User: My target is the THUMP domain of ribosomal RNA large subunit methyltransferase K/L from Pasteurella multocida: TQYRVLLWTRLASRILLPIVTCKVYSDLDLYSAVVGQNWLDYFDEKAHFMVDFNGTNREIRHTQFGAMRVKDGIVDYFERVGKPRPNVDKSQPDIRIHAYLNREELVISLDL

The starting design is an 83-residue minibinder: MTDKSIIDFLIKEAGDIAQISYDQSLEHRVMTLLIRADEVIEAGEAPSEELWGEIASAFKRLVEENGKDIEEILERMVREAGQ

Folding the sequences together gives this model.
């Protein structure tokens, strides 16, 4: 099943590896979905990352707030598992986190 | 400059800083205050003097804690909002 995702992204000029789809009705839903992911499956604390948050809904009305909460959840995950927090680097990140919110549907992907 | 244009500018600036900030409570407070001001403006009212004071204080702290230059940011705000 994951091979279908990889095949589709190889045909596109941009590779997005989907991590989770969830429903977001509040700031807490957003944060909880992010902190609950096993981010160490994808990168360790030495990687520099950035968050690109697109879309809004009735509860998350500002993409800047969304991006902050995704960053907060990732950083909090690393702290919870006893690792140093990874650094954010918007200019030359090792890992780009893509979050897309359409109505209540949130898709979080790695942008490879 | 209108209140809306100031709040829009500050949300963009604070959002950029919040993404790299290590002080989650401060970044959350700044963003929450700015969003509250945006909601007041959207309802057709002006943010109170007290709310503006809280925003100014928290935003300045966020800027300075992250090694950014508050004077440069304010100059950009005047140039961009003054067009």
């Amino acid at each position: 099943t994951q091979y279908r995702v990889l095949l589709w992204t190889r045909l596109a000029s941009r590779i997005l590896l989907p991590i989770v789809t969830c429903k977001v009705y509040s700031d807490l839903d957003l944060y909880s979905a992010v902190v609950g992911q096993n981010w160490l499956d994808y990168f360790d604390e030495k990687a520099h990352f950035m968050v690109d948050f697109n879309g809004t809904n009735r509860e998350i009305r500002h993409t800047q707030f969304g991006a902050m909460r995704v960053k907060d959840g990732i950083v909090d995950y690393f702290e919870r598992v006893g690792k140093p927090r990874p650094n954010v680097d918007k200019s030359q990140p090792d890992i780009r986190i893509h979050a897309y919110l359409n109505r209540e549907e949130l898709v979080i992907s790695l942008d490879l | 400059m209108t209140d809306k244009s100031i709040i829009d500018f500050l949300i963009k600036e604070a959002g950029d800083i919040a993404q790299i900030s290590y002080d989650q409570s401060l970044e959350h407070r700044v963003m929450t205050l700015l969003i509250r001001a945006d909601e007041v403006i959207e309802a057709g009212e002006a943010p109170s003097e007290e709310l503006w004071g809280e925003i100014a204080s928290a935003f300045k702290r966020l800027v300075e804690e992250n090694g950014k230059d508050i004077e440069e940011i304010l100059e950009r705000m005047v140039r961009e909002a003054g067009q």

How does it sit?

Expert: All structures and outcomes here are computed, not measured. The binder's second helix lays Glu27, His28, Met31 and Ile35 across a patch formed by target His62, Gln64, Phe65 and Met68. Polar contacts flank it: binder Gln24 reaches target Asp76, and binder Asp38 and Glu42 reach target His62 and Arg61. The first helix and following loop meet target residues including Gln64, Lys71, Arg85 and Val88.

User: Evaluate the effect of the binder edits Gly15Ser + Gln24Tyr on affinity.

Expert: Gly15 grazes target Gln64, while Gln24 rests against target Asp72 and hydrogen-bonds to Asp76. Predicted affinity decreases sharply. No reliable pose emerges, so neither edit can be singled out. The start remains the working design.

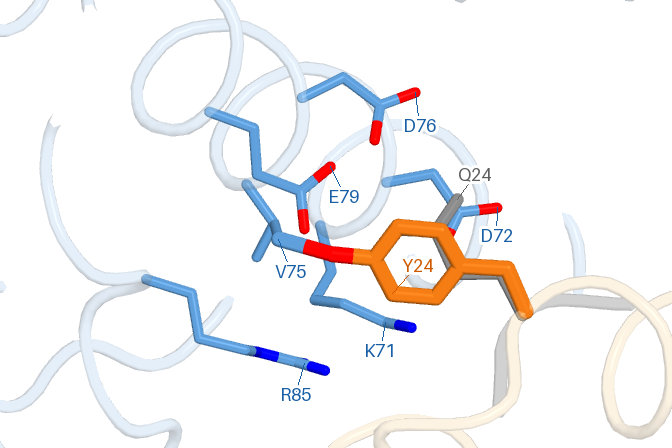
Gln24Tyr near target Asp72 and Asp76, with the old side chain gray, the new one orange and target residues blue. Dashes in these pictures mark polar contacts in a single prediction; the text counts only contacts that most of the models share.

User: Is Ser21Tyr + Glu27Leu + Ile35Tyr a gain-of-affinity combination?

Expert: Ser21 makes backbone hydrogen bonds with target Lys71 and Arg85, Glu27 meets target Met68 and salt-bridges Lys71, and Ile35 lies against target His62 and Phe65. No, predicted affinity falls steeply. The pose is uncertain, leaving the cause open, and the edits are dropped.

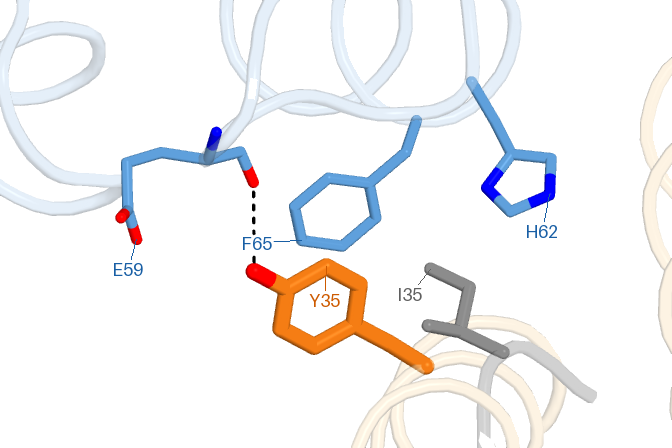
Ile35Tyr beside target Glu59, His62 and Phe65.

User: Is Gln24Lys + Glu27Tyr likely to make the binder stickier?

Expert: Gln24 bonds to target Asp76, and Glu27 pairs with target Lys71 close to the like-charged Asp72. No, binding is predicted to be about unchanged. Lys24 salt-bridges target Asp76, Tyr27 hydrogen-bonds to target Lys71 and Asp72, and binder His28 gains hydrogen bonds, but binder Ser21 loses its bond to target Arg85. These changes may offset each other. Neither edit is kept.

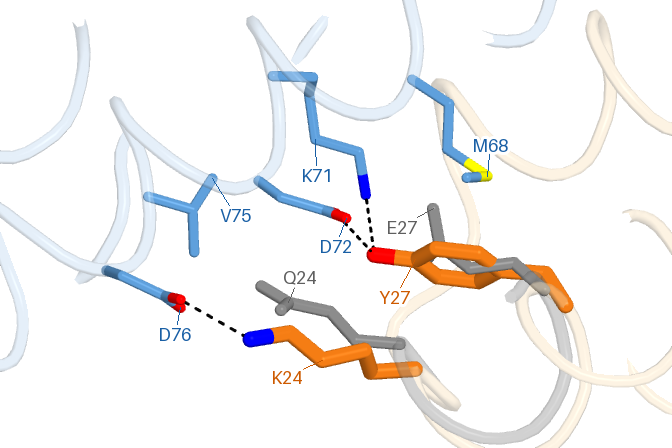
Gln24Lys + Glu27Tyr near target Lys71, Asp72 and Asp76.

User: Evaluate the effect of Lys12Ser + Glu27Met.

Expert: Lys12 brushes target Gln64, and Glu27 contacts target Met68 and Lys71. Predicted affinity decreases, so the working design stays. Methionine cannot keep the salt bridge, but without a dependable pose the cause is unclear.

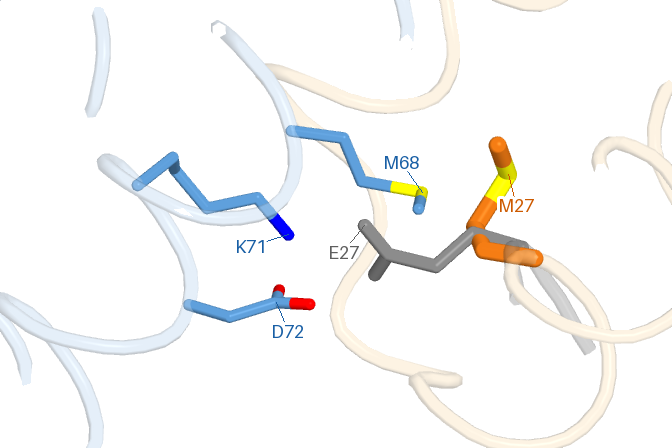
Glu27Met beside target Met68, Lys71 and Asp72.

User: Is Lys12Asn a gain-of-affinity substitution?

Expert: Lys12 makes only glancing contact with target Gln64. Yes, predicted affinity improves slightly. Asn12 hydrogen-bonds to that glutamine, and its short amide probably suits the neutral partner better than a long, flexible lysine. It joins the working design.

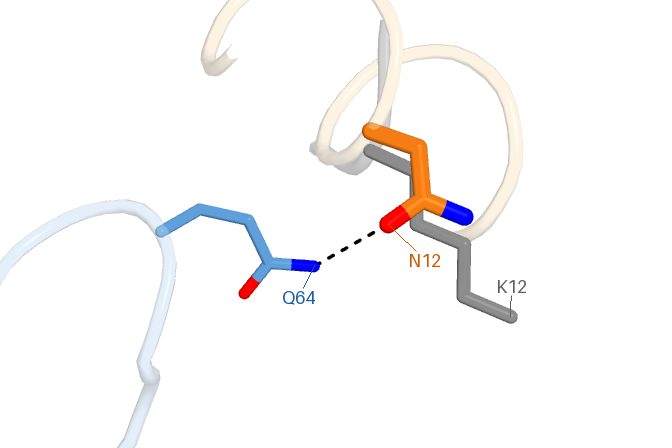
Lys12Asn next to target Gln64.

User: Is Gln24Asp likely to make it stickier?

Expert: Gln24 touches target Asp72 and Asp76. No, it is predicted to be far less sticky, with no trustworthy pose. Aspartate plausibly suffers from placing negative charge beside two carboxylates while removing a hydrogen-bond donor. Gln24 stays.

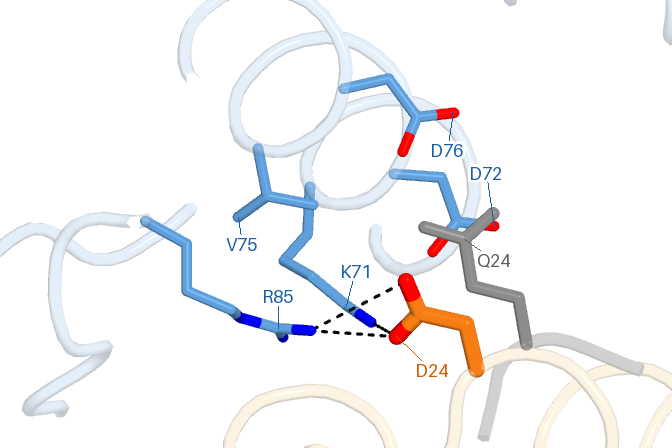
Gln24Asp near target Lys71, Asp72 and Asp76.

User: Evaluate Gln19Val + Glu27Gln + Ile35Glu.

Expert: In the working design, Gln19 skims target residues including Val51, Ala67 and Val88. Glu27 pairs with target Lys71, and Ile35 covers target His62 and Phe65. Predicted affinity decreases greatly, and the edits are discarded. The pose is unresolved. A charge against the phenylalanine could be costly, though this round does not isolate it.

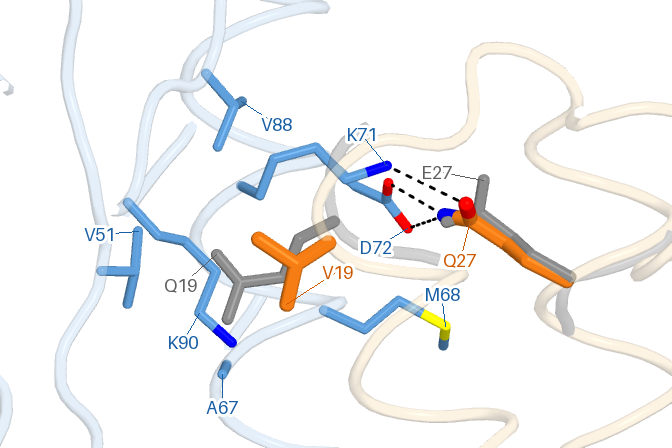
Gln19Val + Glu27Gln among target Val51, Met68, Lys71 and Val88.

User: Does Gln24Lys alone gain affinity?

Expert: Gln24 still leans on target Asp72 and bonds to Asp76. No, predicted affinity is reduced, and the edit is left out. Lys24 forms salt bridges with target Asp76 and Glu79, while binder Glu27 loses its packing against target Met68. Salt bridges may repay too little of the cost of pulling charges from water, but the contacts don't settle it.

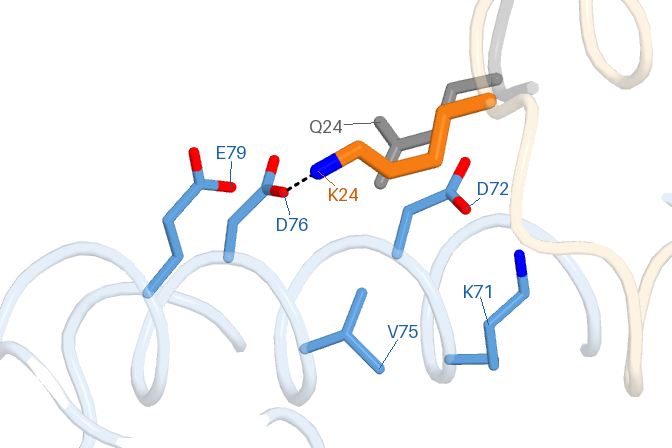
Gln24Lys near target Asp72, Asp76 and Glu79.

User: Would Ile35His make it stickier?

Expert: Ile35 sits against target His62 and Phe65. No, it is predicted to be much less sticky, and no clear pose forms. This spot probably prefers an aliphatic side chain, which also fits the rounds containing tyrosine and glutamate here. Ile35 stays.

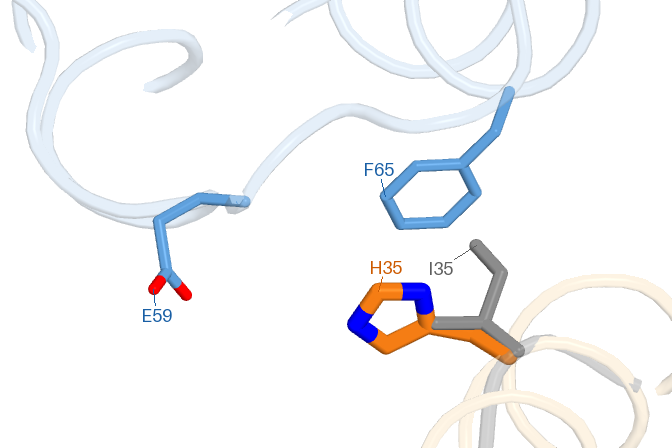
Ile35His near target Glu59 and Phe65, with the old binder laid onto the new pose.

User: Evaluate the effect of His28Tyr + Glu39Asp.

Expert: His28 rests on target Phe65 and Met68, and Glu39 hardly reaches target Arg61. Predicted affinity increases greatly. Tyr28 packs against target Phe65 and Arg69 and hydrogen-bonds to target Asp27, while Asp39 salt-bridges target Arg61. The larger ring seems to combine packing with polar reach, and the shorter acid may place its charge better. Their shares cannot be separated, and both enter the working design.

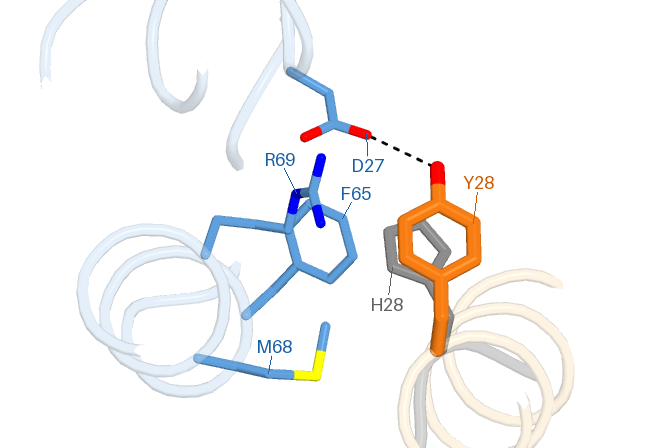
His28Tyr among target Asp27, Phe65, Met68 and Arg69.

User: Is Glu64Lys a gain-of-affinity substitution?

Expert: Binder Glu64, in the third helix, has no lasting target contact. No, predicted affinity is essentially unchanged. The lysine also makes none, which probably explains the result despite small shifts elsewhere. It is not kept.

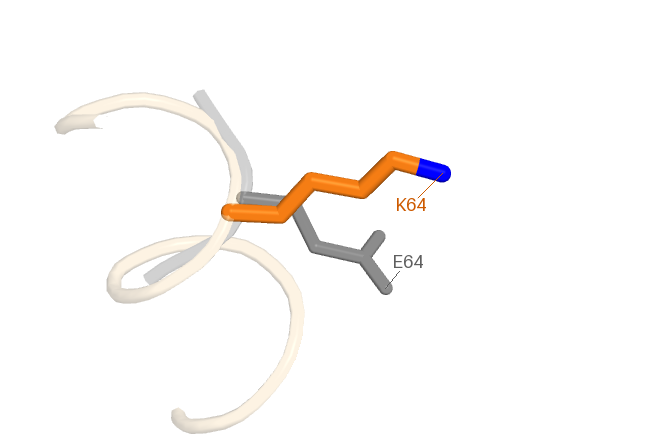
Glu64Lys, with no target residue close enough to draw.

User: Is Ser21Ala + Tyr22Glu likely to make it stickier?

Expert: Both loop residues meet target Arg85, Ser21 through its backbone and Tyr22 by packing. No, it is predicted to be less sticky. Both contacts survive, and Ala21 adds a backbone bond to target Lys71, so the contacts don't explain the decline. The working design stays.

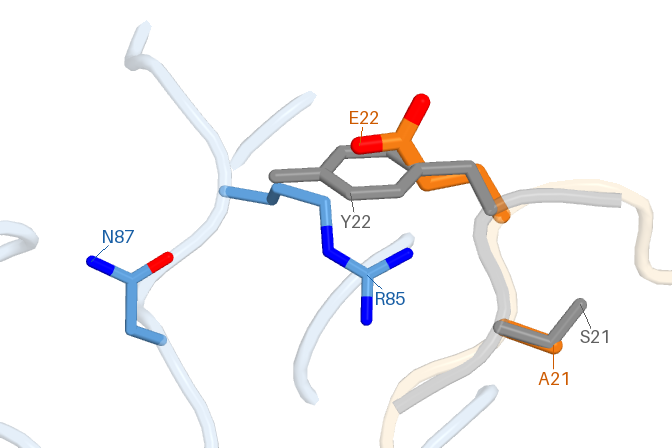
Ser21Ala + Tyr22Glu beside target Arg85 and Asn87.

User: Evaluate Gln19Met + Tyr22Arg + Glu27Ser.

Expert: Gln19 lightly touches target Val51, Ala67, Lys71, Arg85 and Val88. Tyr22 lies on target Arg85, and Glu27 contacts target Met68 and Lys71 near Asp72. Predicted affinity increases, and all three are carried forward. Met19 nestles against target Val51, Ala67, Lys71 and Val88. Arg22 still packs against target Arg85 despite their like charges. Ser27 gives up the salt bridge and most of the packing, and binder Ile20 loses its packing with target Val88. Filling a largely nonpolar pocket and easing repulsion from target Asp72 may both help, but no edit is isolated.

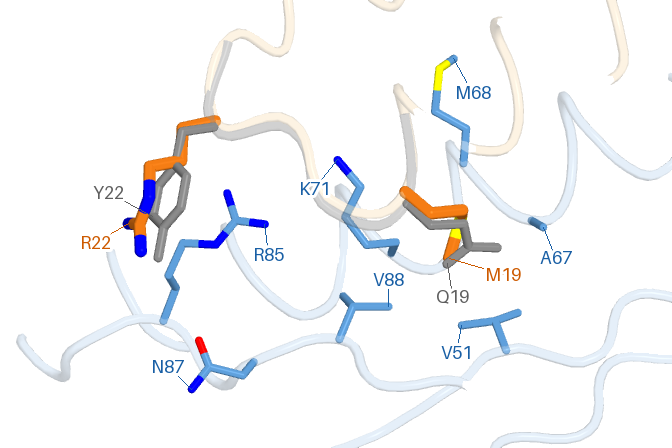
Gln19Met + Tyr22Arg among target Val51, Ala67, Arg85 and Val88.

User: Does Met19Leu + Asp38Glu + Glu71Ser gain affinity?

Expert: Met19 occupies that pocket, Asp38 touches and hydrogen-bonds to target His62, and binder Glu71, in the fourth helix, has no stable contact. No, predicted affinity drops sharply, and none is kept. Leu19 reaches target Lys90 but no longer packs against Val51 or Val88. Glu38 keeps the hydrogen bond and adds a salt bridge to target Arg61. Branched leucine may fit the pocket less well, though the other edits could contribute.

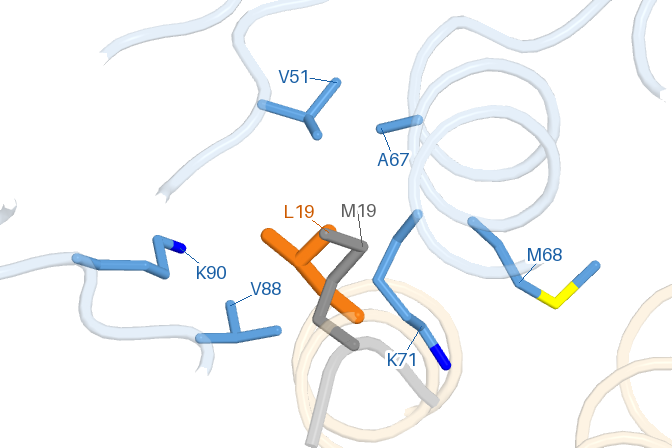
Met19Leu among target Val51, Ala67, Val88 and Lys90.

User: Is Ala18Glu + Met19Gln + Asp38Thr likely to make it stickier?

Expert: Ala18 touches target Met68 and bonds through its backbone to Lys71, Met19 fills the pocket, and Asp38 holds target His62. No, it is predicted to be far less sticky, without a convincing pose. Making two nonpolar contacts polar is one possible cause. The edits are dropped.

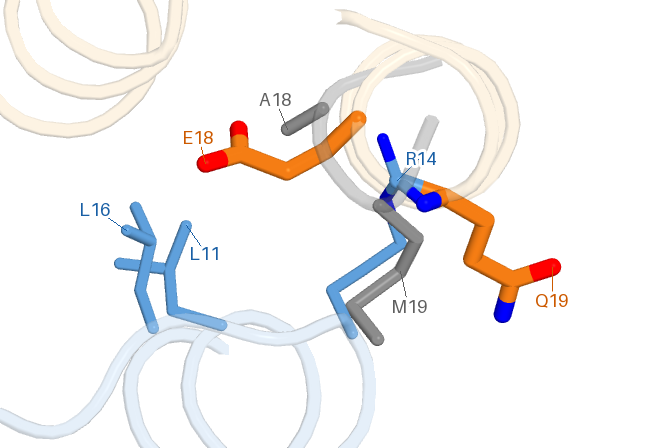
Ala18Glu + Met19Gln with target Leu11, Arg14 and Leu16, the old binder laid onto the new pose.

User: Evaluate the effect of Asp38Leu.

Expert: Asp38 packs and hydrogen-bonds with target His62. There is no discernible effect on predicted affinity. Leu38 only brushes that histidine, while shifts elsewhere include a salt bridge from binder Glu42 to target Arg61. The lost hydrogen bond appears dispensable or compensated. Asp38 stays.

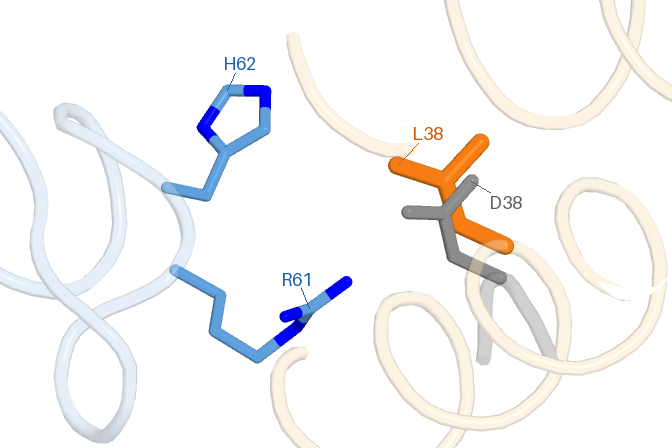
Asp38Leu beside target Arg61 and His62.

User: Which design comes out best?

Expert: The working design carrying Lys12Asn + Gln19Met + Tyr22Arg + Glu27Ser + His28Tyr + Glu39Asp has a confidently modelled interface and is predicted to bind far better than the start: MTDKSIIDFLINEAGDIAMISRDQSLSYRVMTLLIRADDVIEAGEAPSEELWGEIASAFKRLVEENGKDIEEILERMVREAGQ

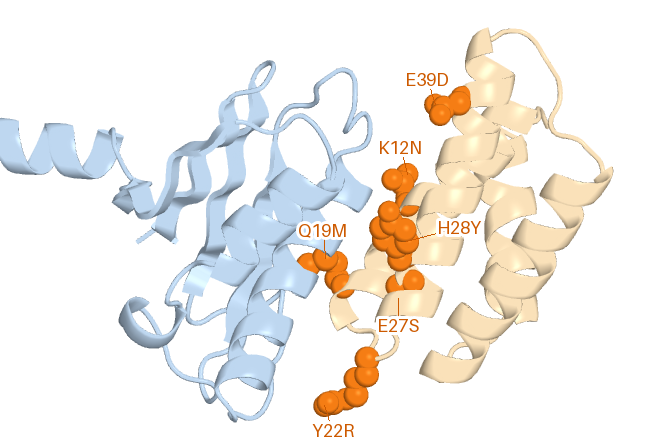
The final complex, with the target pale blue, the binder pale orange and side chains that differ from the start as orange spheres.

User: What does this target want from a binder?

Expert: The predictions favor a nonpolar center with polar edges. Binder Tyr28, Met31, Thr32 and Ile35 surround target Phe65, with the tyrosine also bonding to target Asp27. Small Ala18 sits on target Met68, and long, flexible Met19 reaches target Val51 and Val88. At the edges, they favor neutral amides at binder positions 12 and 24, facing target Gln64 and Asp76, and a short acid at 39, facing target Arg61. Support for Met19, Tyr28 and Asp39 comes from combined edits.

The clearest things to avoid are aspartate or a lone lysine edit at binder position 24 and histidine at 35. Combinations that replace Ile35 or Met19 also fare poorly. Leucine at binder position 38 and lysine at 64 are tolerated without benefit, and an extra salt bridge does not by itself ensure tighter predicted binding.